User: The target is ribosome-binding factor A from unclassified Betaproteobacteria.

Target sequence: MRRRASSRRSGRLSRVGEQVRRELADILRRDVRDPRVAGISLTDVEISPDYAHAVVFFSCLDAAQVPSATEGLGRAAGFLRSQLAQRVKLYAIPDLRFVYDESIERGDRLSRLIDGLRTPDGD

Starting binder: SPPSPSFRRRLALFKERYRRNREAVELLKERLKREGTPRARANARRLQELLEDLERRLRAWEESGGDLDRAVAVAEATNRLYDYIMEVAYS

A model of the two together, with the target as the first chain:
Amino acid sequence: MRRRASSRRSGRLSRVGEQVRRELADILRRDVRDPRVAGISLTDVEISPDYAHAVVFFSCLDAAQVPSATEGLGRAAGFLRSQLAQRVKLYAIPDLRFVYDESIERGDRLSRLIDGLRTPDGD
Amino acid sequence: SPPSPSFRRRLALFKERYRRNREAVELLKERLKREGTPRARANARRLQELLEDLERRLRAWEESGGDLDRAVAVAEATNRLYDYIMEVAYS
Repeated sequence: MRRRASSRRSGRLSRVGEQVRRELADILRRDVRDPRVAGISLTDVEISPDYAHAVVFFSCLDAAQVPSATEGLGRAAGFLRSQLAQRVKLYAIPDLRFVYDESIERGDRLSRLIDGLRTPDGD
Repeated sequence: SPPSPSFRRRLALFKERYRRNREAVELLKERLKREGTPRARANARRLQELLEDLERRLRAWEESGGDLDRAVAVAEATNRLYDYIMEVAYS
């Protein structure tokens, strides 16, 4: 019983998180003109059980863009929340917090560094 | 209530990122030890401090079962450590 009820709540929050991710991505693509957020991808959304807060994870094609993208998303957060409110039917519309998520490029750079440090005389 | 499947997946992802960053830190510390300068020692200390901070935040997030503030703290600590690793490695 407890496992099934907990699993259903977790599944619903995951589905709502995915819906919010999709809607925010569309709003960003269509309605936000800030060049600082161009080229970002939303990778995941985690919503608190009371729907009051959401963490929106994002990645960038260019890691150098991360500081400006974070600032641009932070400045857009209120607009994004108000647009989200018009698109989804949720118990409450969460406050949005944007957090950089590790990109594939970043992971590759770390792997290359580790390999180079292990074999400093390789070539 | 037990942690969601999405939390367990994300926790595993950040644990793997921690392990890889830890490996980079240990290898960089060996290079910095060979350099032997006061700057190299300071960099080694900062790398270790950032690694330990990330480890503490990761443990706290896991124990919380998915608290959002703690998730953000882990992501931010991961990013700070990664940025410092790259700064030391390529500066």

Reply: Every structure and outcome here is a computed prediction, with no experimental confirmation.

User: What does Phe14Arg+Asn21Trp+Leu28Val do to the binder?

Reply: Phe14 and Asn21 graze target Asp101 and Leu110, respectively, and Leu28 rests against target Leu117. Predicted binding is reduced, so the starting design remains the incumbent. Arg14 pairs with target Glu46 and Trp21 meets target Leu110, but binder Arg10 leaves target Phe57 and binder Arg17 loses its salt bridge to target Glu102. Those losses may outweigh the gains.

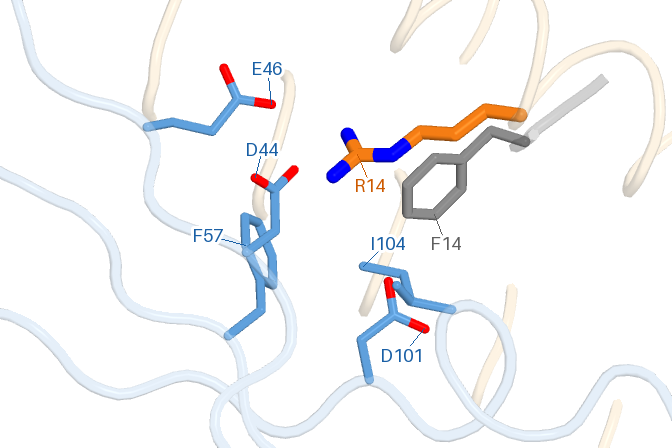
Phe14Arg near target Glu46, Phe57 and Asp101, with the old side chain gray, the new one orange and target residues blue. Each close-up shows one of several predicted models, with close polar atoms joined by dashes; some don't hold up in repeat predictions, and the text doesn't count them.

User: What about Phe14Ser+Asn79Asp?

Reply: Phe14 skims target Asp101, while Asn79 hydrogen-bonds to target Arg106. The pair is predicted to weaken binding greatly. Ser14 has no stable partner, and Asp79 forms a salt bridge with that arginine. A charge pair apparently does not guarantee a gain, though either substitution could be responsible.

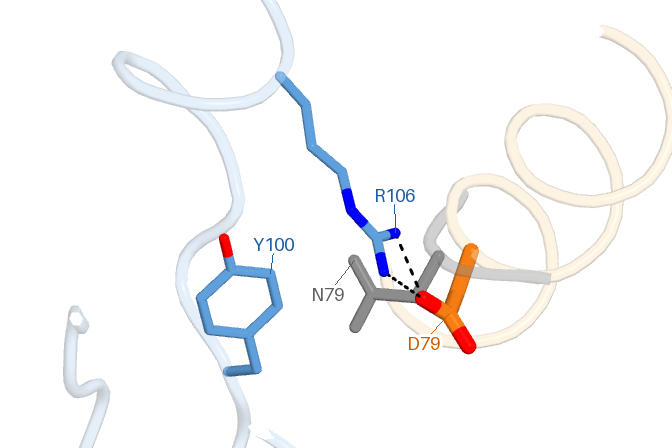
Asn79Asp beside target Tyr100 and Arg106.

User: And Leu27Tyr+Leu68Glu+Asp69Tyr?

Reply: Leu27 lies against target Ile114, Leu117 and Arg118. Leu68 covers target Glu46, Ser48, His53 and Val55, and Asp69 pairs with target Arg97. The variant is far inferior by the score and cannot be placed reliably. Repulsion between Glu68 and target Glu46 is one possible cause.

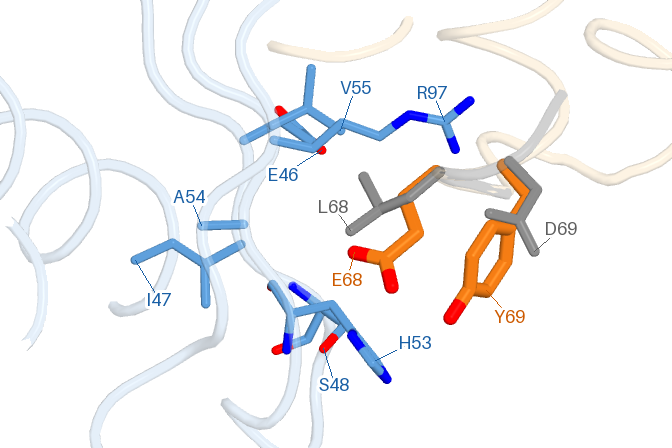
Leu68Glu+Asp69Tyr laid onto the earlier pose, near target Glu46, Val55 and Arg97.

User: How does Arg10Met+Glu23Arg+Leu68Tyr fare?

Reply: Arg10 forms salt bridges with target Asp44 and Glu46, Glu23 forms one with target Arg118, and Leu68 sits on the target's sheet. Predicted binding is sharply reduced. No dependable pose emerges, but removing complementary charges from two sites on the binder's first helix plausibly contributes.

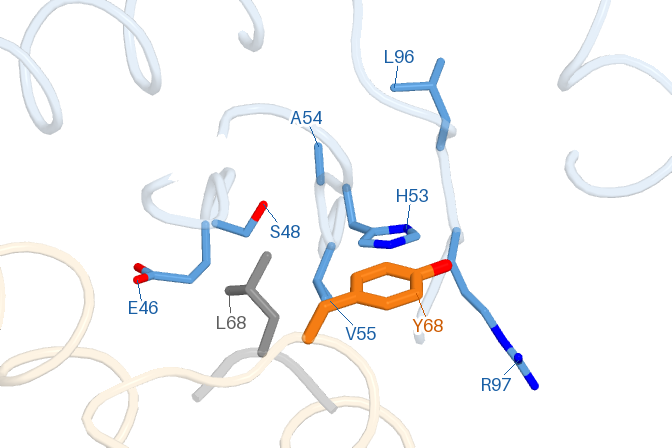
Leu68Tyr among target Glu46, His53 and Val55.

User: What happens with Leu68Pro+Asn79Leu?

Reply: From the binder's third helix, Leu68 contacts the target's sheet and Asn79 bonds to target Arg106. This step is inferior by the score. Pro68 touches target His53, Val55 and Arg97, Leu79 meets target Val66, and binder Val72 leaves target Val55. Altered packing and leucine's lack of side-chain hydrogen bonds may both matter.

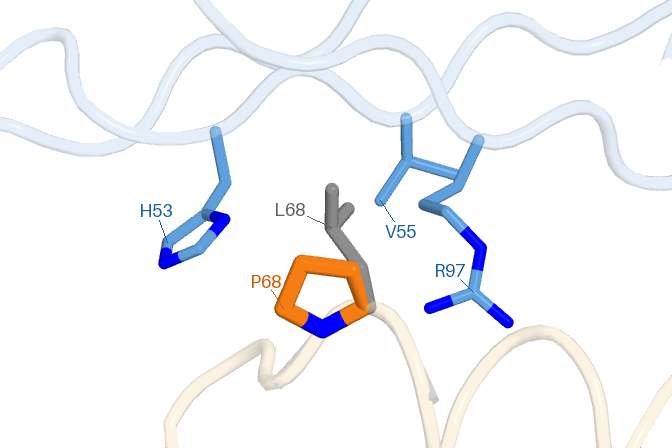
Leu68Pro near target His53, Val55 and Arg97, with the old binder laid onto the new pose.

User: What of Glu23Tyr+Ala24Leu+Asp69Pro?

Reply: Glu23 and Ala24 touch target Ile114, while Glu23 and Asp69 pair with target Arg118 and Arg97, respectively. Predicted binding is reduced. Tyr23 hydrogen-bonds to target Arg118 and Leu24 reaches target Leu113, but Pro69 has no steady contact, and binder Arg20 loses its hydrogen bonds to target Gly107 and Ser111. The added packing seems not to repay the polar losses.

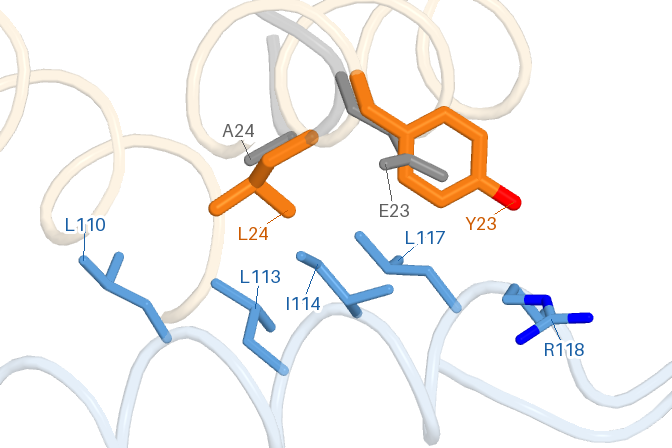
Glu23Tyr+Ala24Leu facing target Leu113, Ile114 and Arg118.

User: And Arg9Asn+Leu68Gln+Val72Gln?

Reply: Arg9 pairs with target Asp44, and Leu68 and Val72 both lean on target Val55. The step is predicted to weaken binding severely. The pose shifts, and none of the new residues holds a contact. Polar glutamines probably suit this partly hydrophobic face of the sheet poorly.

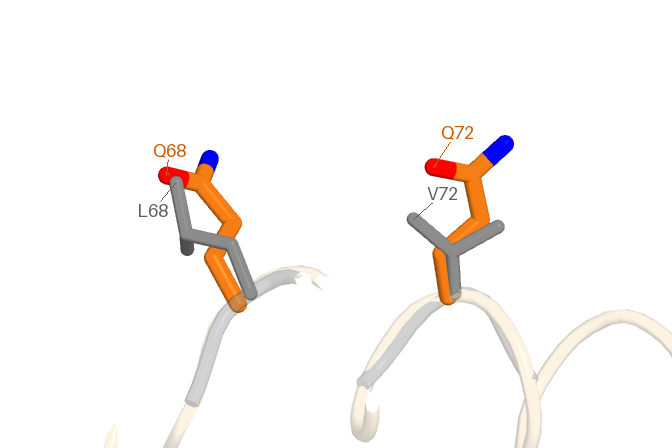
Leu68Gln+Val72Gln with the old binder laid onto the new pose and no target residue near enough to draw.

User: What does Arg10His+Tyr82Arg do?

Reply: Arg10 engages target Asp44, Glu46 and Phe57, and Tyr82 lies against target Arg106. The result is far inferior by the score, with no trustworthy pose. Histidine is shorter and mostly neutral, so it may miss the acids, while Arg82 could repel the target's arginine.

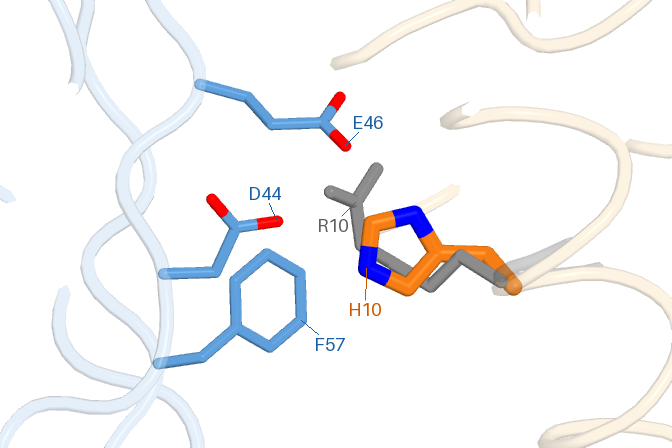
Arg10His near target Asp44, Glu46 and Phe57.

User: How about Glu23Lys+Leu28Ala+Asn79Tyr?

Reply: The old residues contact target Arg118, Leu117 and Arg106, respectively. Predicted binding is greatly reduced. The binder's placement is uncertain, so the reversed charge, the smaller hydrophobic side chain and the bulky ring all remain possible causes.

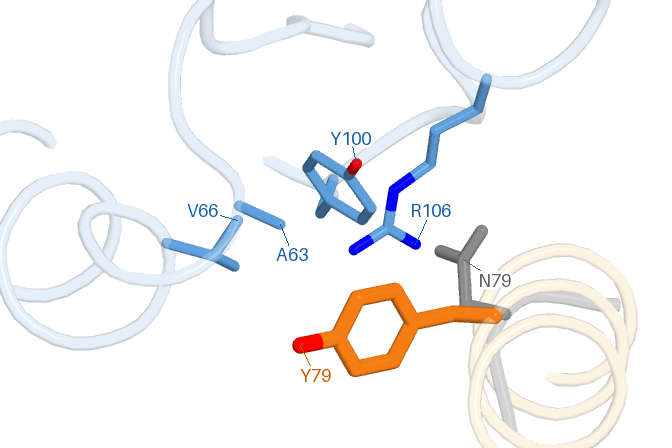
Asn79Tyr with target Val66, Tyr100 and Arg106.

User: And Glu23Tyr+Tyr82Asn?

Reply: Glu23 touches target Ile114 and pairs with target Arg118, while Tyr82 rests on target Arg106. Predicted binding is essentially unchanged, and the starting design stays the incumbent. Tyr23 packs against both former partners, and Asn82 hydrogen-bonds to target Arg106. The salt bridge at binder position 23 appears replaceable, unless the two effects cancel.

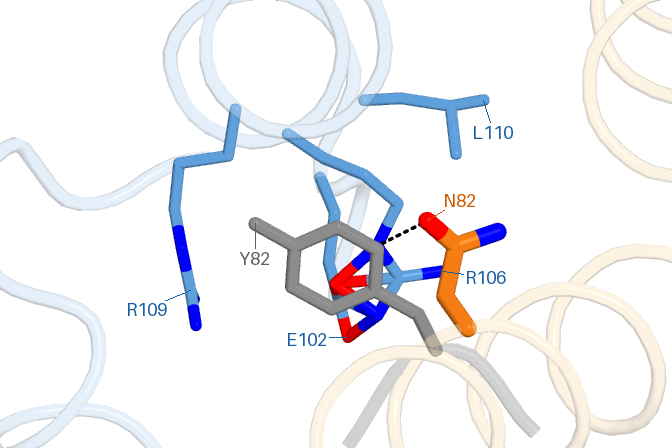
Tyr82Asn near target Arg106, Arg109 and Leu110.

User: What happens with Arg59Glu+Trp61Tyr+Met86Phe?

Reply: Arg59 and Trp61, in the binder's second helix, have no stable target contact, whereas Met86 lies on target Arg109, Leu110 and Leu113. Predicted binding is improved, and this variant becomes the incumbent. Phe86 keeps the same partners, Tyr61 grazes target Glu46, and Glu59 stays unengaged. A rigid ring may fit the helical patch better than flexible methionine, but its contribution is not isolated.

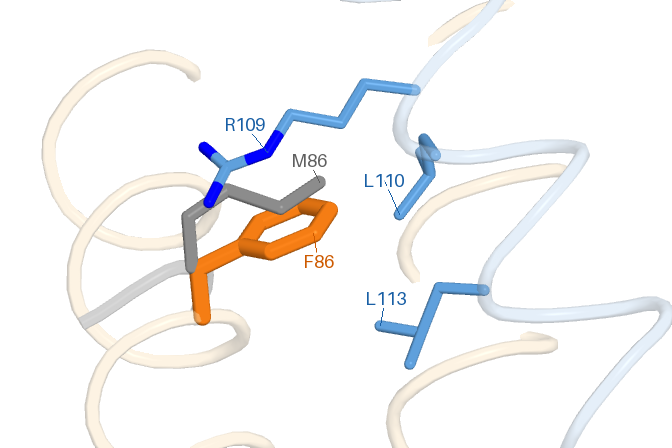
Met86Phe against target Arg109, Leu110 and Leu113.

User: What does Asp69Val+Asn79Leu do to this incumbent?

Reply: Asp69 pairs with target Arg97, and Asn79 here touches target Tyr100 and hydrogen-bonds to target Arg106. The variant is far inferior by the score. Val69 finds no lasting partner and Leu79 keeps only the tyrosine, which suggests that the lost polar interactions matter.

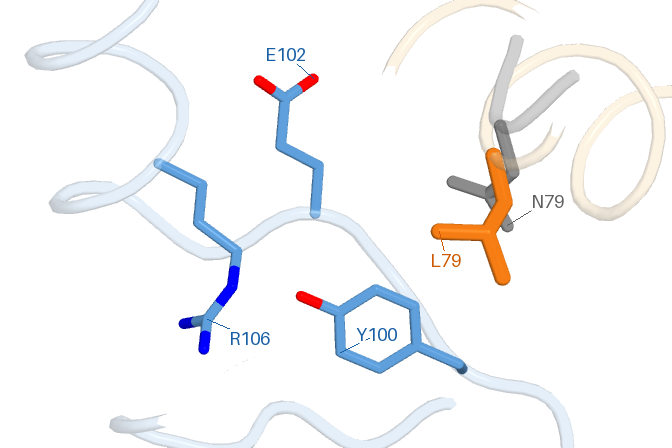
Asn79Leu beside target Tyr100, Glu102 and Arg106.

User: And Glu23Asp+Leu68Gly?

Reply: Glu23 contacts target Ile114 and Arg118, and Leu68 covers target Glu46, Ser48 and Val55. Trimming both is predicted to weaken binding. Asp23 retains only its salt bridge, Gly68 hardly reaches the sheet, and binder Arg10 no longer pairs with target Glu46. Lost packing is a likely cause.

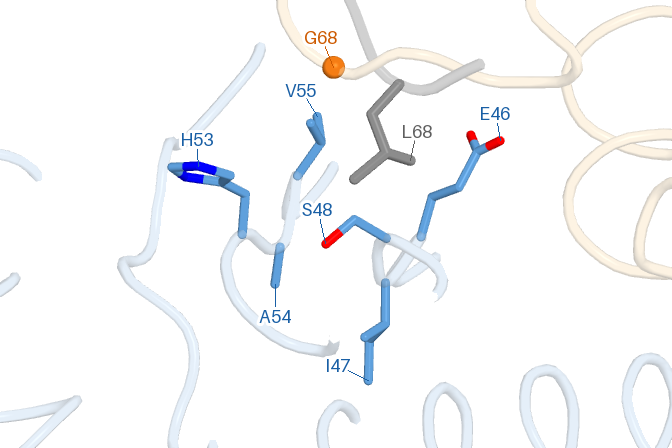
Leu68Gly over target Glu46, Ser48 and Val55.

User: How does Leu68Val+Asp83Glu fare?

Reply: Leu68 occupies that same patch, and Asp83 pairs with target Arg106. Predicted binding is reduced. Glu83 preserves the salt bridge, while Val68 touches target Ser48, His53 and Val55 but misses target Glu46. Valine may be too short, although contacts gained elsewhere leave the explanation uncertain.

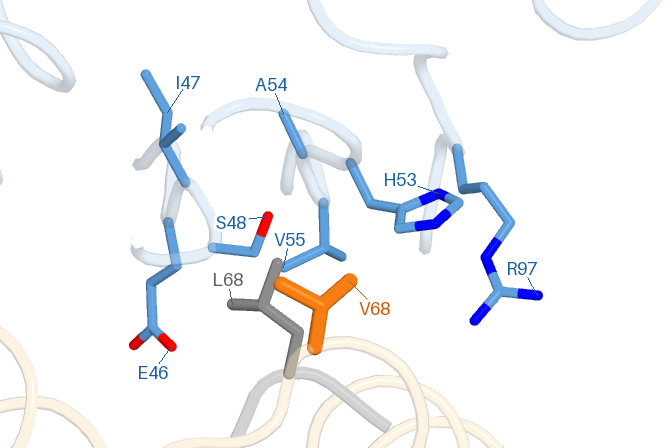
Leu68Val near target Glu46, Ser48, His53 and Val55.

User: What about Arg10Thr+Asp83Tyr?

Reply: In the incumbent, Arg10 pairs with target Asp44, Glu46 and Asp101, and Asp83 with target Arg106. This step is predicted to weaken binding greatly, and no reliable pose results. Neither replacement is charged, so forfeited salt bridges are a plausible reason.

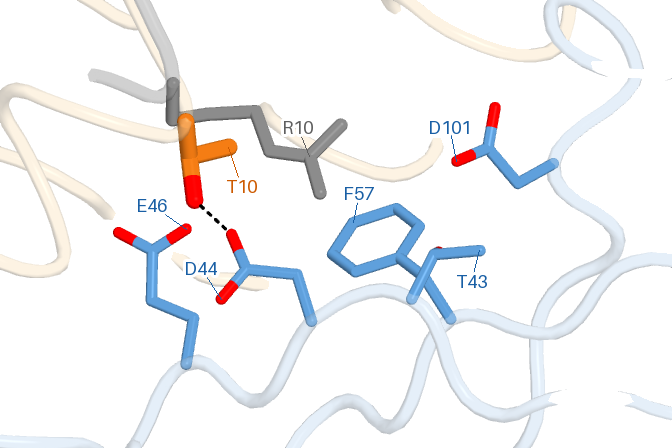
Arg10Thr among target Asp44, Glu46, Phe57 and Asp101.

User: And Glu23Met+Tyr82Trp+Phe86Trp?

Reply: Glu23 meets target Ile114 and Arg118, Tyr82 meets target Arg106, and Phe86 spans target Arg109, Leu110 and Leu113. The combination is inferior by the score. Met23 and Trp82 keep their neighbors, minus the salt bridge, but Trp86 loses both leucines. Tryptophan may be too large for that patch.

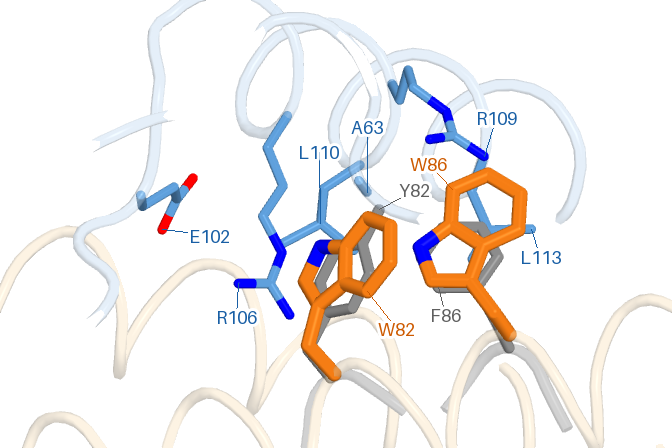
Tyr82Trp+Phe86Trp by target Arg106, Arg109, Leu110 and Leu113.

User: What does Asn21Ala+Thr78Ile do?

Reply: Asn21 only brushes target Leu110, as Thr78 does target Glu102. The variant is superior by the score and becomes the incumbent. Ala21 and Ile78 remain marginal, grazing target Leu110 and Arg106, respectively. However, binder Arg20 and Tyr82 now pack against that leucine and binder Phe86 against that arginine, while binder Asp83 loses its salt bridge. The less polar replacements may help indirectly, by settling the helices.

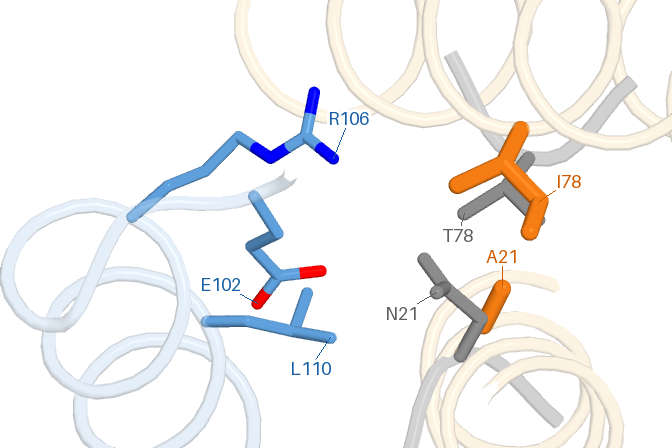
Asn21Ala+Thr78Ile near target Glu102, Arg106 and Leu110.

User: How about Arg20Ala+Asn79Thr?

Reply: Arg20 lies on target Leu110 and hydrogen-bonds to target Ser111 and the backbone of target Gly107. Asn79 bonds to target Arg106 and the backbone of target Tyr100. Predicted binding is reduced. Ala20 scarcely reaches the target, and Thr79 merely rests against the tyrosine, so the missing hydrogen bonds probably contribute.

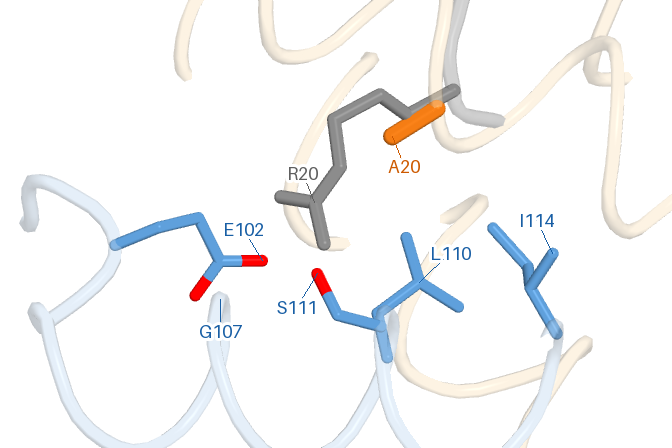
Arg20Ala facing target Gly107, Leu110 and Ser111.

User: Which design is best overall?

Reply: The incumbent, carrying Asn21Ala+Arg59Glu+Trp61Tyr+Thr78Ile+Met86Phe, is far superior to the start by the score.

Final binder: SPPSPSFRRRLALFKERYRRAREAVELLKERLKREGTPRARANARRLQELLEDLERRLEAYEESGGDLDRAVAVAEAINRLYDYIFEVAYS

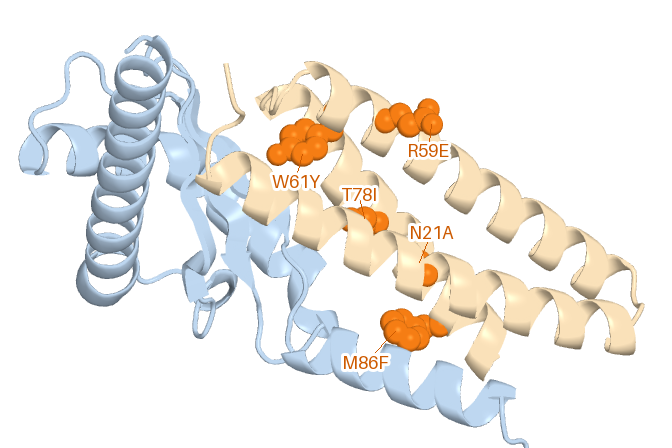
The final complex, with the target pale blue, the binder pale orange and side chains that differ from the start as orange spheres.

User: What does this target want from a binder?

Reply: The predictions favor a binder that covers both the target's sheet and its helix from Arg106 to Arg118. Every step combines substitutions, so preferences at individual positions are inferences.

On the sheet side, they favor a long, positive side chain at binder position 10, facing target Asp44 and Asp101, and medium-sized hydrophobic ones like binder Leu68 and Val72. Binder Asp69 supplies an acid for target Arg97, and binder Asn79 an amide that hydrogen-bonds to target Tyr100 and Arg106. Binder Arg17, never substituted, pairs with the target's acidic loop.

Along the target's helix, they favor hydrophobic packing from binder Ala24, Leu27, Leu28 and Phe86, with hydrogen bonds from binder Arg20. Binder positions 23 and 82 tolerate some change, and nonpolar residues at the marginal positions 21 and 78 appear helpful.

The predictions argue against replacing binder Arg10, Leu68, Asp69 or Asn79, since every variant that does so is inferior by the score. They also disfavor enlarging binder Phe86 to tryptophan, or adding contacts at the expense of several established ones.